# Editing a minibinder against an Arthrobacter DUF4352 protein

The binder covered a patch of β-strands on its target, where hydrophobic side chains lay among charged ones, together with neighboring loops and a stretch of helix. The target was a DUF4352 domain-containing protein from an unclassified Arthrobacter, possibly one domain of it, and the binder was a 94-residue minibinder. All structures here were computed, so every effect on binding is a prediction rather than a measurement.

Target sequence: MKKLFLPLVALSLIAAGCGTTDVQHAQEPVPSDTQEQTAKSLKSTLPPTATPTPTPSPTEKGYAEVGEPAEQGGVQMTVHSAANSPTVSLNQTNYRSGSGYETYTEVPAQTGGHYVIVTTTVKNNGKESMDLTCGWPIEVGLFDAEDRLFDPIDSLYEMKDNPQCNASLQPGFESQMSYGFLVPDGAKVLALAFRDTETEPSAEPAIVRLDLP

Starting binder: PPPLGGGKFSPSLIKYLKRIFRQIMKERDLQFALLLELAAGDDDNDDDRRDRRRLRRRRRRLLRRLRQRLYRNRYNDDDDEDRRRRRRLLLEDH

Structure prediction before any mutation:
Amino acid sequence: MKKLFLPLVALSLIAAGCGTTDVQHAQEPVPSDTQEQTAKSLKSTLPPTATPTPTPSPTEKGYAEVGEPAEQGGVQMTVHSAANSPTVSLNQTNYRSGSGYETYTEVPAQTGGHYVIVTTTVKNNGKESMDLTCGWPIEVGLFDAEDRLFDPIDSLYEMKDNPQCNASLQPGFESQMSYGFLVPDGAKVLALAFRDTETEPSAEPAIVRLDLP
Amino acid sequence: PPPLGGGKFSPSLIKYLKRIFRQIMKERDLQFALLLELAAGDDDNDDDRRDRRRLRRRRRRLLRRLRQRLYRNRYNDDDDEDRRRRRRLLLEDH
């Protein structure tokens, strides 16, 4: 890399050199003053601030929302987001992800389709380690409004920020895990379903409702 | 409102989707079991072949290892210094 475009490095470091921490002093007035607790809600309108009604568990309603942990078998998955994208960011280099030599390329979907990118956290509540990107310990799919089930792409280990192949997620630990799905244009994706492959195929799967535009 | 099943999570939709998912999983599990039997003249890990649950778990582990082997073969076929360097950086068991 020639020095021709060194300005990028300098700009980045200047941003880091600005210790935002100092500025917080000024912004913290809200803190207590506000204590609007004072506020009006103090006594006059005080409905007894009843303990918030607990949100029904996914088991009771049969599905989880985005942001709620869902569990099936030894797999707990929390979907953080789902988004349509014309591309998926993949390491197409001969360098393994995490080596420091890899680069990511935006890979376009096949003509007539697009990707759905689902970001999750997976916790291993089972008794054995999991290789999330190459062991495929979890069957994951998306359902659309036409009841079609879409599988993830095979190259999950090439996705940005995913665990490396042969990385072991030990019992009791968690990891971020993203899934990419190729779907036809116009498909209305409604849900993610998943199953711990250590359970019987007839076991009740977990369902997560997705909020796609 | 969207078409039936289009954007609404009714109890009947959820029950239906779960049923479809289980049917697909049963078919896949059978296909993998048949694949293992075709390949399985060599059963290296036979702790307890009488327990069907343990046998099913063992088949699944072998399928996972096959997928991992395909990953290794992909990069090992690049036969160069880059391949050796990548292998060192991954710090993985063989």

At the start, the binder's helix 1 lay across the target's strand residues F143, L149 and A193 and reached the loop from P201 to P205. Its arginine-rich helix 3 ran from the target's E198 and E200, past C134 and W136, to Y157 and E158. Each mutant was made from the best design so far, called the parent.

## 1. L13R/Q68E

In helix 1, the binder's L13 grazed the target's D147 and L190. In helix 3, Q68 hydrogen-bonded to the target's D131 and rested against C134. The complex bearing L13R/Q68E was predicted to be about as tight as the parent's, and the parent stayed.

R13 formed a salt bridge with D147 and a hydrogen bond to the target's A145 backbone, while E68 put a negative charge beside D131. A gain and a penalty may have canceled, but neither edit was tested alone.

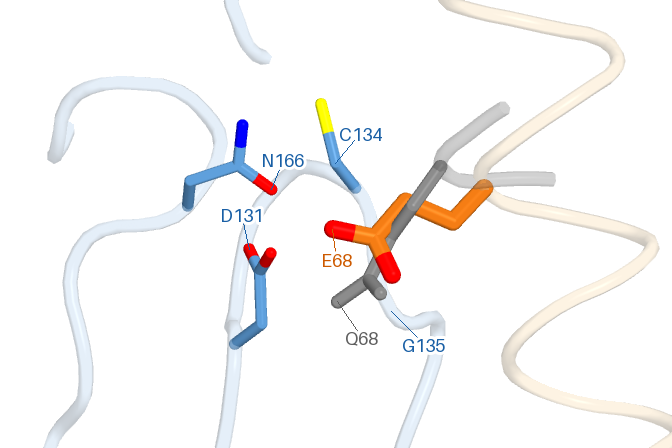
Q68E near the target's D131, C134, G135 and N166, with the old side chain gray, the new one orange and target residues blue. Here and below, any dashes link polar atoms that lie close in one sampled model; the text follows the consensus of the predictions, so the two can differ.

## 2. L90F

The binder's L90, in helix 4, had no lasting contact with the target. Bearing L90F, the binder was expected to bind with essentially unchanged strength, so the edit was dropped.

F90 found no steady partner either. The pose shifted, but a larger hydrophobic side chain probably had little to offer without a surface to bury it against.

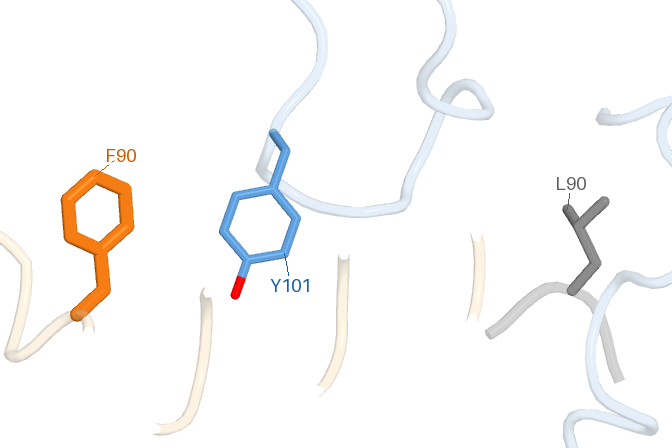
L90F and the target's Y101, with the old binder overlaid on the new pose.

## 3. I24Y

The binder's I24, in helix 1, sat against the target's L149. I24Y left it a weaker binder in the prediction, and isoleucine was retained.

Y24 still touched L149 and added a hydrogen bond to D151. However, the binder moved, and its R22 lost the target's A203 while its M25 lost R195 and P201. The longer ring may have disturbed the seating of the helix, costing more than the new bond returned.

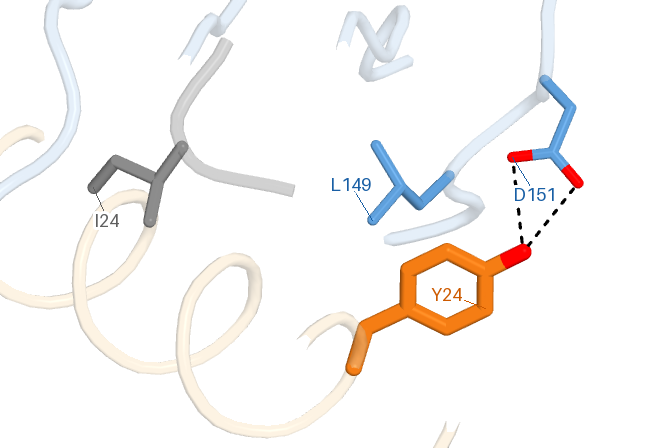
I24Y beside the target's L149 and D151, with the old binder overlaid on the new pose.

## 4. R87Q/E92D

Neither R87, in the binder's helix 4, nor E92, in the loop after it, touched the target consistently. The R87Q/E92D variant was predicted to be neither stronger nor weaker than the parent and was set aside.

Q87 and D92 also stayed out of contact, which probably explains why removing one charge and shortening an acidic side chain mattered little.

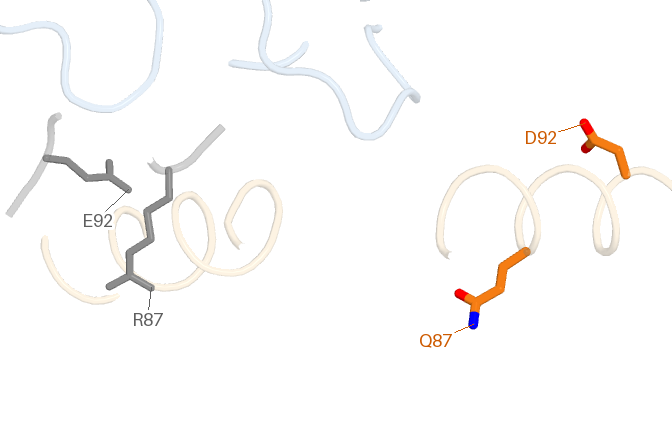
R87Q/E92D, with the old binder overlaid on the new pose and no target residue close enough to draw.

## 5. R60K

The binder's R60, in helix 3, hydrogen-bonded to the target's T197 backbone and leaned on E198, close to the like charge of R195. Computed binding strength for R60K seemed level with the parent's, so arginine remained.

K60 kept no steady contacts. Lysine lacks arginine's broad hydrogen-bonding head, but relief from repulsion by R195 may have offset that loss.

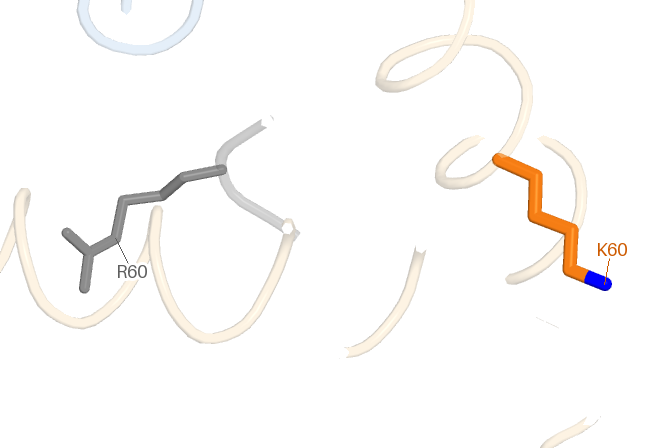
R60K, with the old binder overlaid on the new pose and no target residue within drawing range.

## 6. K18L/I20F

In helix 1, the binder's K18 formed a salt bridge with the target's E204, hydrogen-bonded to the G62 backbone and lay along P205 and I207. The binder's I20 rested on the target's F143. The complex bearing K18L/I20F was predicted to be far looser, and both edits were discarded.

The mutant could not be placed reliably on the target, so its contacts were unknown. Leucine cannot reproduce lysine's polar bonds, and phenylalanine might have crowded F143. Either edit could have been responsible.

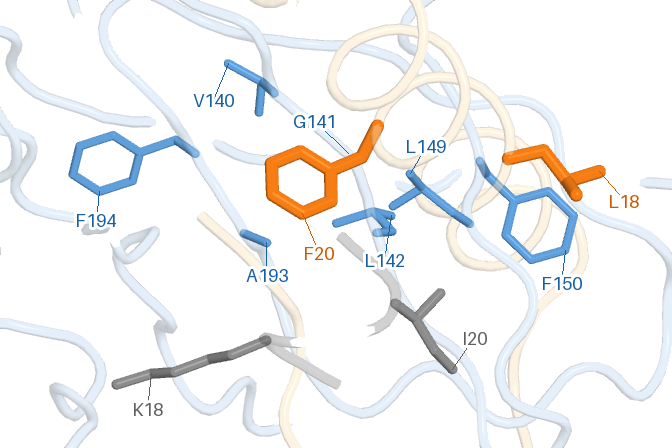
K18L/I20F overlaid on the parent's pose, with target residues including V140, L142, L149 and A193.

## 7. R64F/R86E

The binder's R64, in helix 3, lay against the target's G135, while R86 in helix 4 had no stable contact. With R64F/R86E, the binder was expected to hold the target about as strongly as before, and the parent was kept.

F64 only brushed the target's W136, and E86 found no partner. The new ring apparently buried too little surface to help.

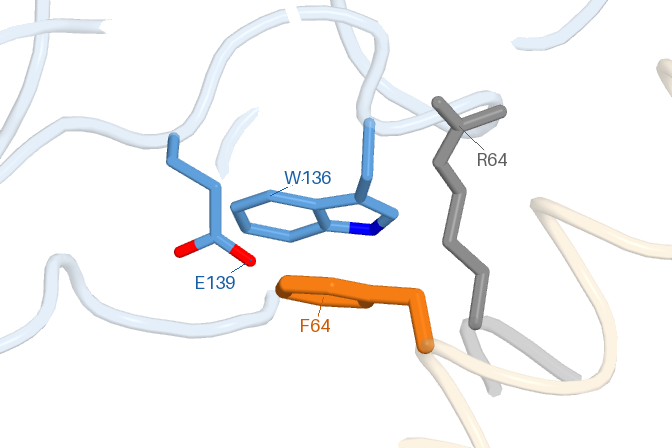
R64F near the target's W136 and E139, with the old binder overlaid on the new pose.

## 8. G5I

G5, in the binder's N-terminal loop, made only glancing contact with the target's A145. G5I left the design an equally good binder by prediction and was not carried forward.

I5 settled on no target residue. In the shifted pose, the backbones of the binder's G7 and F9 hydrogen-bonded to the target's R209 and Y63, with no evident net benefit.

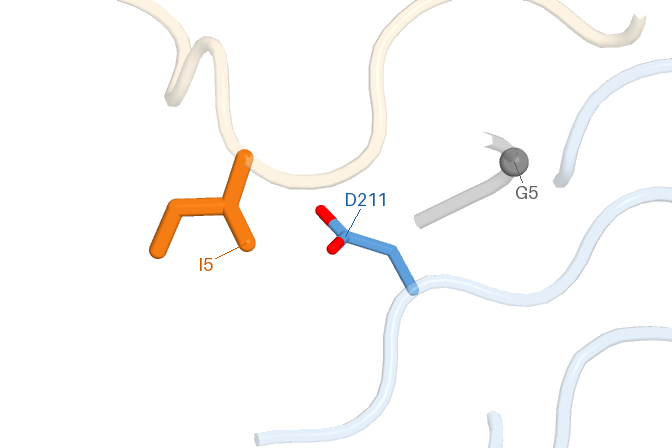
G5I and the target's D211, with the old binder overlaid on the new pose.

## 9. R22I/R74K

In helix 1, the binder's R22 lay over the target's S202, A203 and P205 and paired with E204. In helix 3, R74 hydrogen-bonded to the target's Y157 and paired with E158. The R22I/R74K variant was predicted to be the stronger binder and became the new parent.

I22 gave up the salt bridge and packed against S202, A203 and E204. K74 kept the bridge to E158 and hydrogen-bonded to the target's N91 backbone in place of Y157. The pose shifted, bringing the binder's I14 onto the target's I207 and forming the G7 and F9 backbone bonds seen with G5I. A compact hydrophobic side chain may have fitted the target's loop better, but the credit could not be divided between the edits.

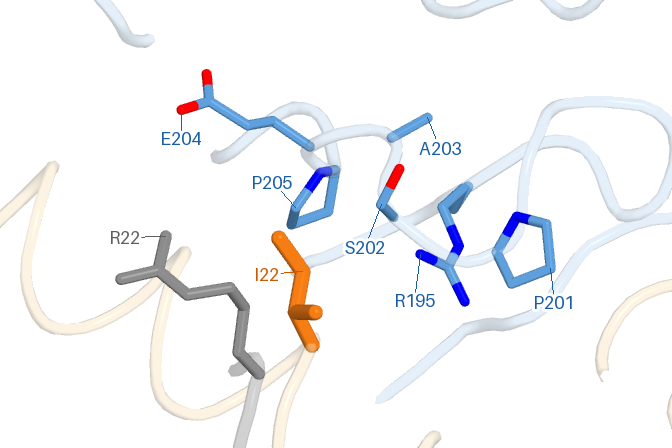
R22I against the target's R195 and P201 to P205, with the old binder overlaid on the new pose.

## 10. K18F/R57K

In the new parent, K18 still paired with the target's E204 and lay along P205 and I207. The binder's R57, in helix 3, formed a salt bridge with the target's E198. Predicted binding strength for K18F/R57K was far lower, and the parent stood.

No dependable binding mode emerged. R57K preserved a charge whereas K18F exchanged one for a bulky ring, making position 18 the likelier cause, though it was not isolated.

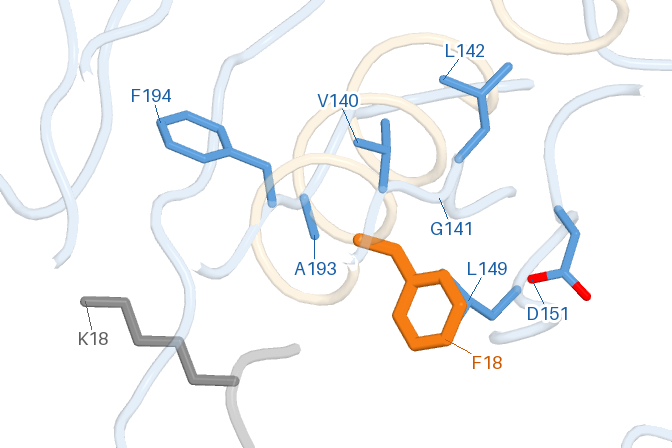
K18F overlaid on the parent's pose, with target residues including V140, L142, L149 and D151.

## 11. M25Q

The binder's M25, in helix 1, rested against the target's E139. The modeled complex bearing M25Q was likely no different in tightness from the parent's, so methionine stayed.

Q25 also rested against E139. Glutamine has a similar reach, and this contact apparently did not require a nonpolar side chain.

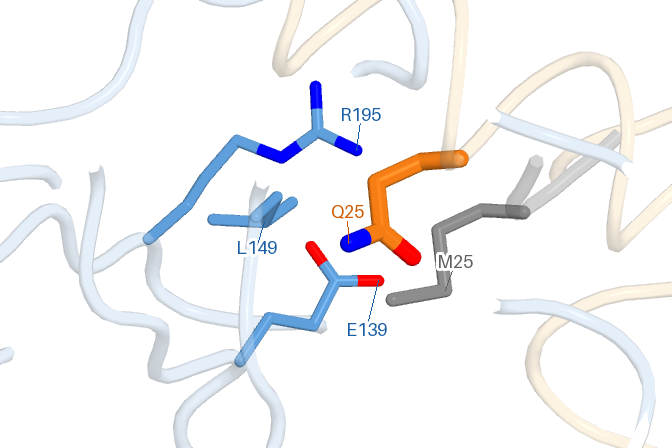
M25Q among the target's E139, L149 and R195.

## 12. K18E/R86K

The binder's K18 lay against the target's E204, P205 and I207, with its charge paired to E204, while R86 had no steady partner. Bearing K18E/R86K, the binder was predicted to bind far less strongly, and neither edit was kept.

Its position on the target was again too uncertain to read. In the parent's pose, E18 would have faced the like charge of E204. Since R86K was a mild edit away from the interface, losing K18 was the probable cause, as it may have been with leucine and phenylalanine.

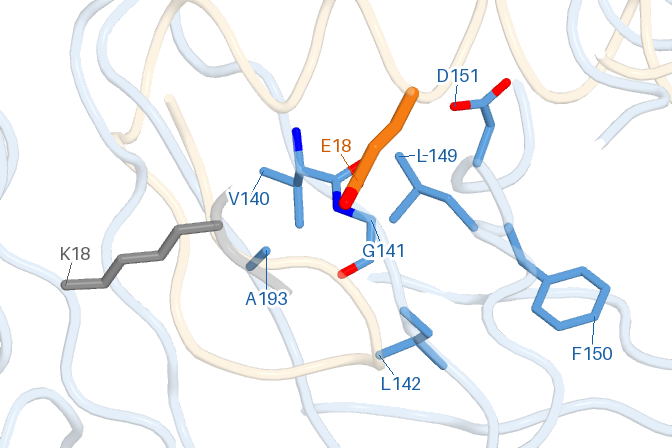
K18E overlaid on the parent's pose, with target residues including V140, L149, F150 and D151.

## 13. I20G/R56L

The binder's I20 touched the target's F143. In helix 3, R56 hydrogen-bonded to the target's T197 and T199 backbones and packed against T197 and P201, near the positive R195. I20G/R56L left predicted binding about where it was, and the parent was retained.

G20 hardly reached F143, and L56 only skimmed P201. Relief from R195 and new packing elsewhere, including the binder's L17 on the target's I207, may have compensated. Alternatively, neither old side chain contributed much.

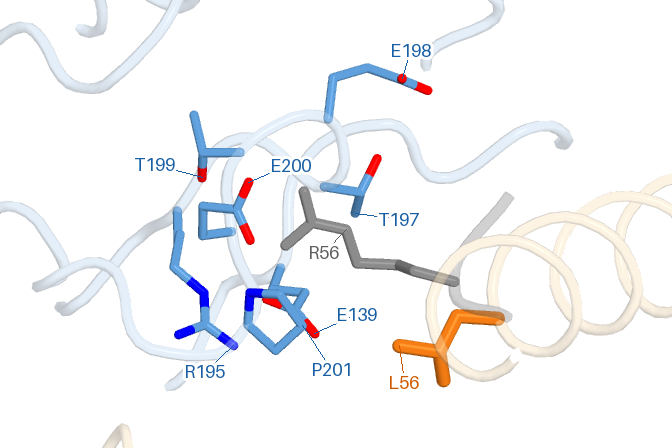
R56L near the target's E139, R195 and T197 to P201.

## 14. I20R

The binder's I20 lay on the target's F143, near the acidic D147. The I20R variant was computed to be a stronger binder than the parent and replaced it.

R20 kept the contact with F143 and added packing and a salt bridge with D147. Arginine probably suited this boundary because its hydrocarbon stem could cover the ring while its charged tip reached the acid, which neither isoleucine nor glycine could pair with. Some helix 3 contacts also rearranged, but the gain belonged to this single edit.

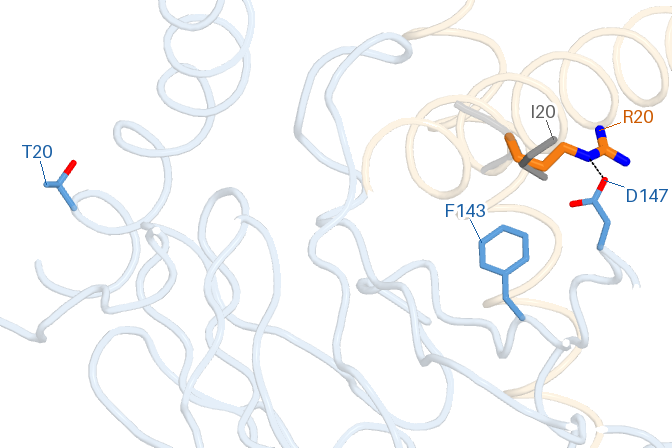
I20R with the target's F143, D147 and T20.

## 15. F21W

The binder's F21, in helix 1, nestled among the target's E139, F143, L149, A193, R195 and P205. Predicted binding strength for F21W was lower than the parent's, so phenylalanine was kept.

W21 held those contacts and also reached V140 and F194. Yet the binder shifted, pulling its F9 and L17 off the target's I207. The larger ring probably overfilled the site, improving local coverage at the expense of neighboring packing.

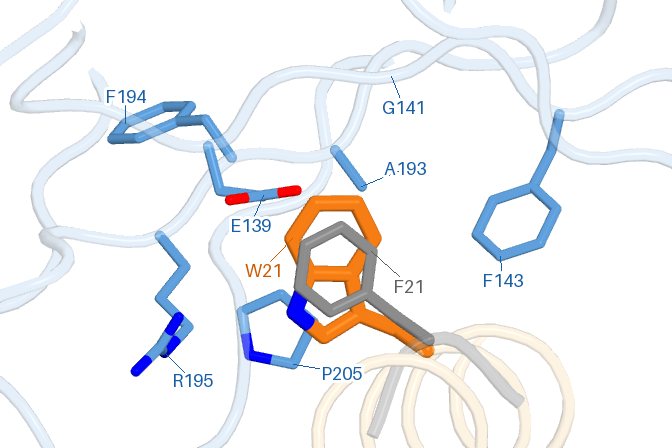
F21W among the target's E139, G141, F143, A193, F194, R195 and P205.

## The resulting design

The best design was mutant 14, carrying I20R/R22I/R74K. It was predicted to bind far more strongly than the starting binder, with a confidently modeled interface.

Final binder: PPPLGGGKFSPSLIKYLKRRFIQIMKERDLQFALLLELAAGDDDNDDDRRDRRRLRRRRRRLLRRLRQRLYRNKYNDDDDEDRRRRRRLLLEDH

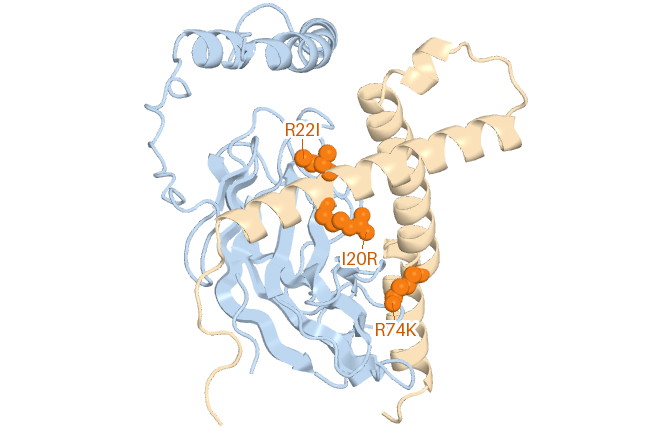
The whole final complex, with the target pale blue, the binder pale orange and side chains that differ from the start shown as orange spheres.

## What this target wants from a binder

The predictions favored a snug hydrophobic face on helix 1. The binder's F21 sat among the target's F143, L149 and A193, flanked by L17 and I24, while F9 and I14 covered the target's Y63 and I207. Extra bulk was disfavored: tryptophan at 21 and tyrosine at 24 each added local contacts but lowered predicted binding.

Around that face, the models favored long, positive side chains beside the target's acids, notably R20 by D147 and K18 by E204. Replacing K18 appeared the greatest risk, since every mutant lacking it fared far worse, although each carried a second edit. Isoleucine at 22, against the target's S202 to E204, and lysine at 74, by E158, were favored as a pair.

The rest of helix 3 supplied arginines facing the target's D131, E198 and E200, along with Y71 and Y75 against Y157. It tolerated several substitutions, and the tyrosines went untested. Edits at binder position 5 and near the C-terminus, which made little or no target contact, brought no predicted gain.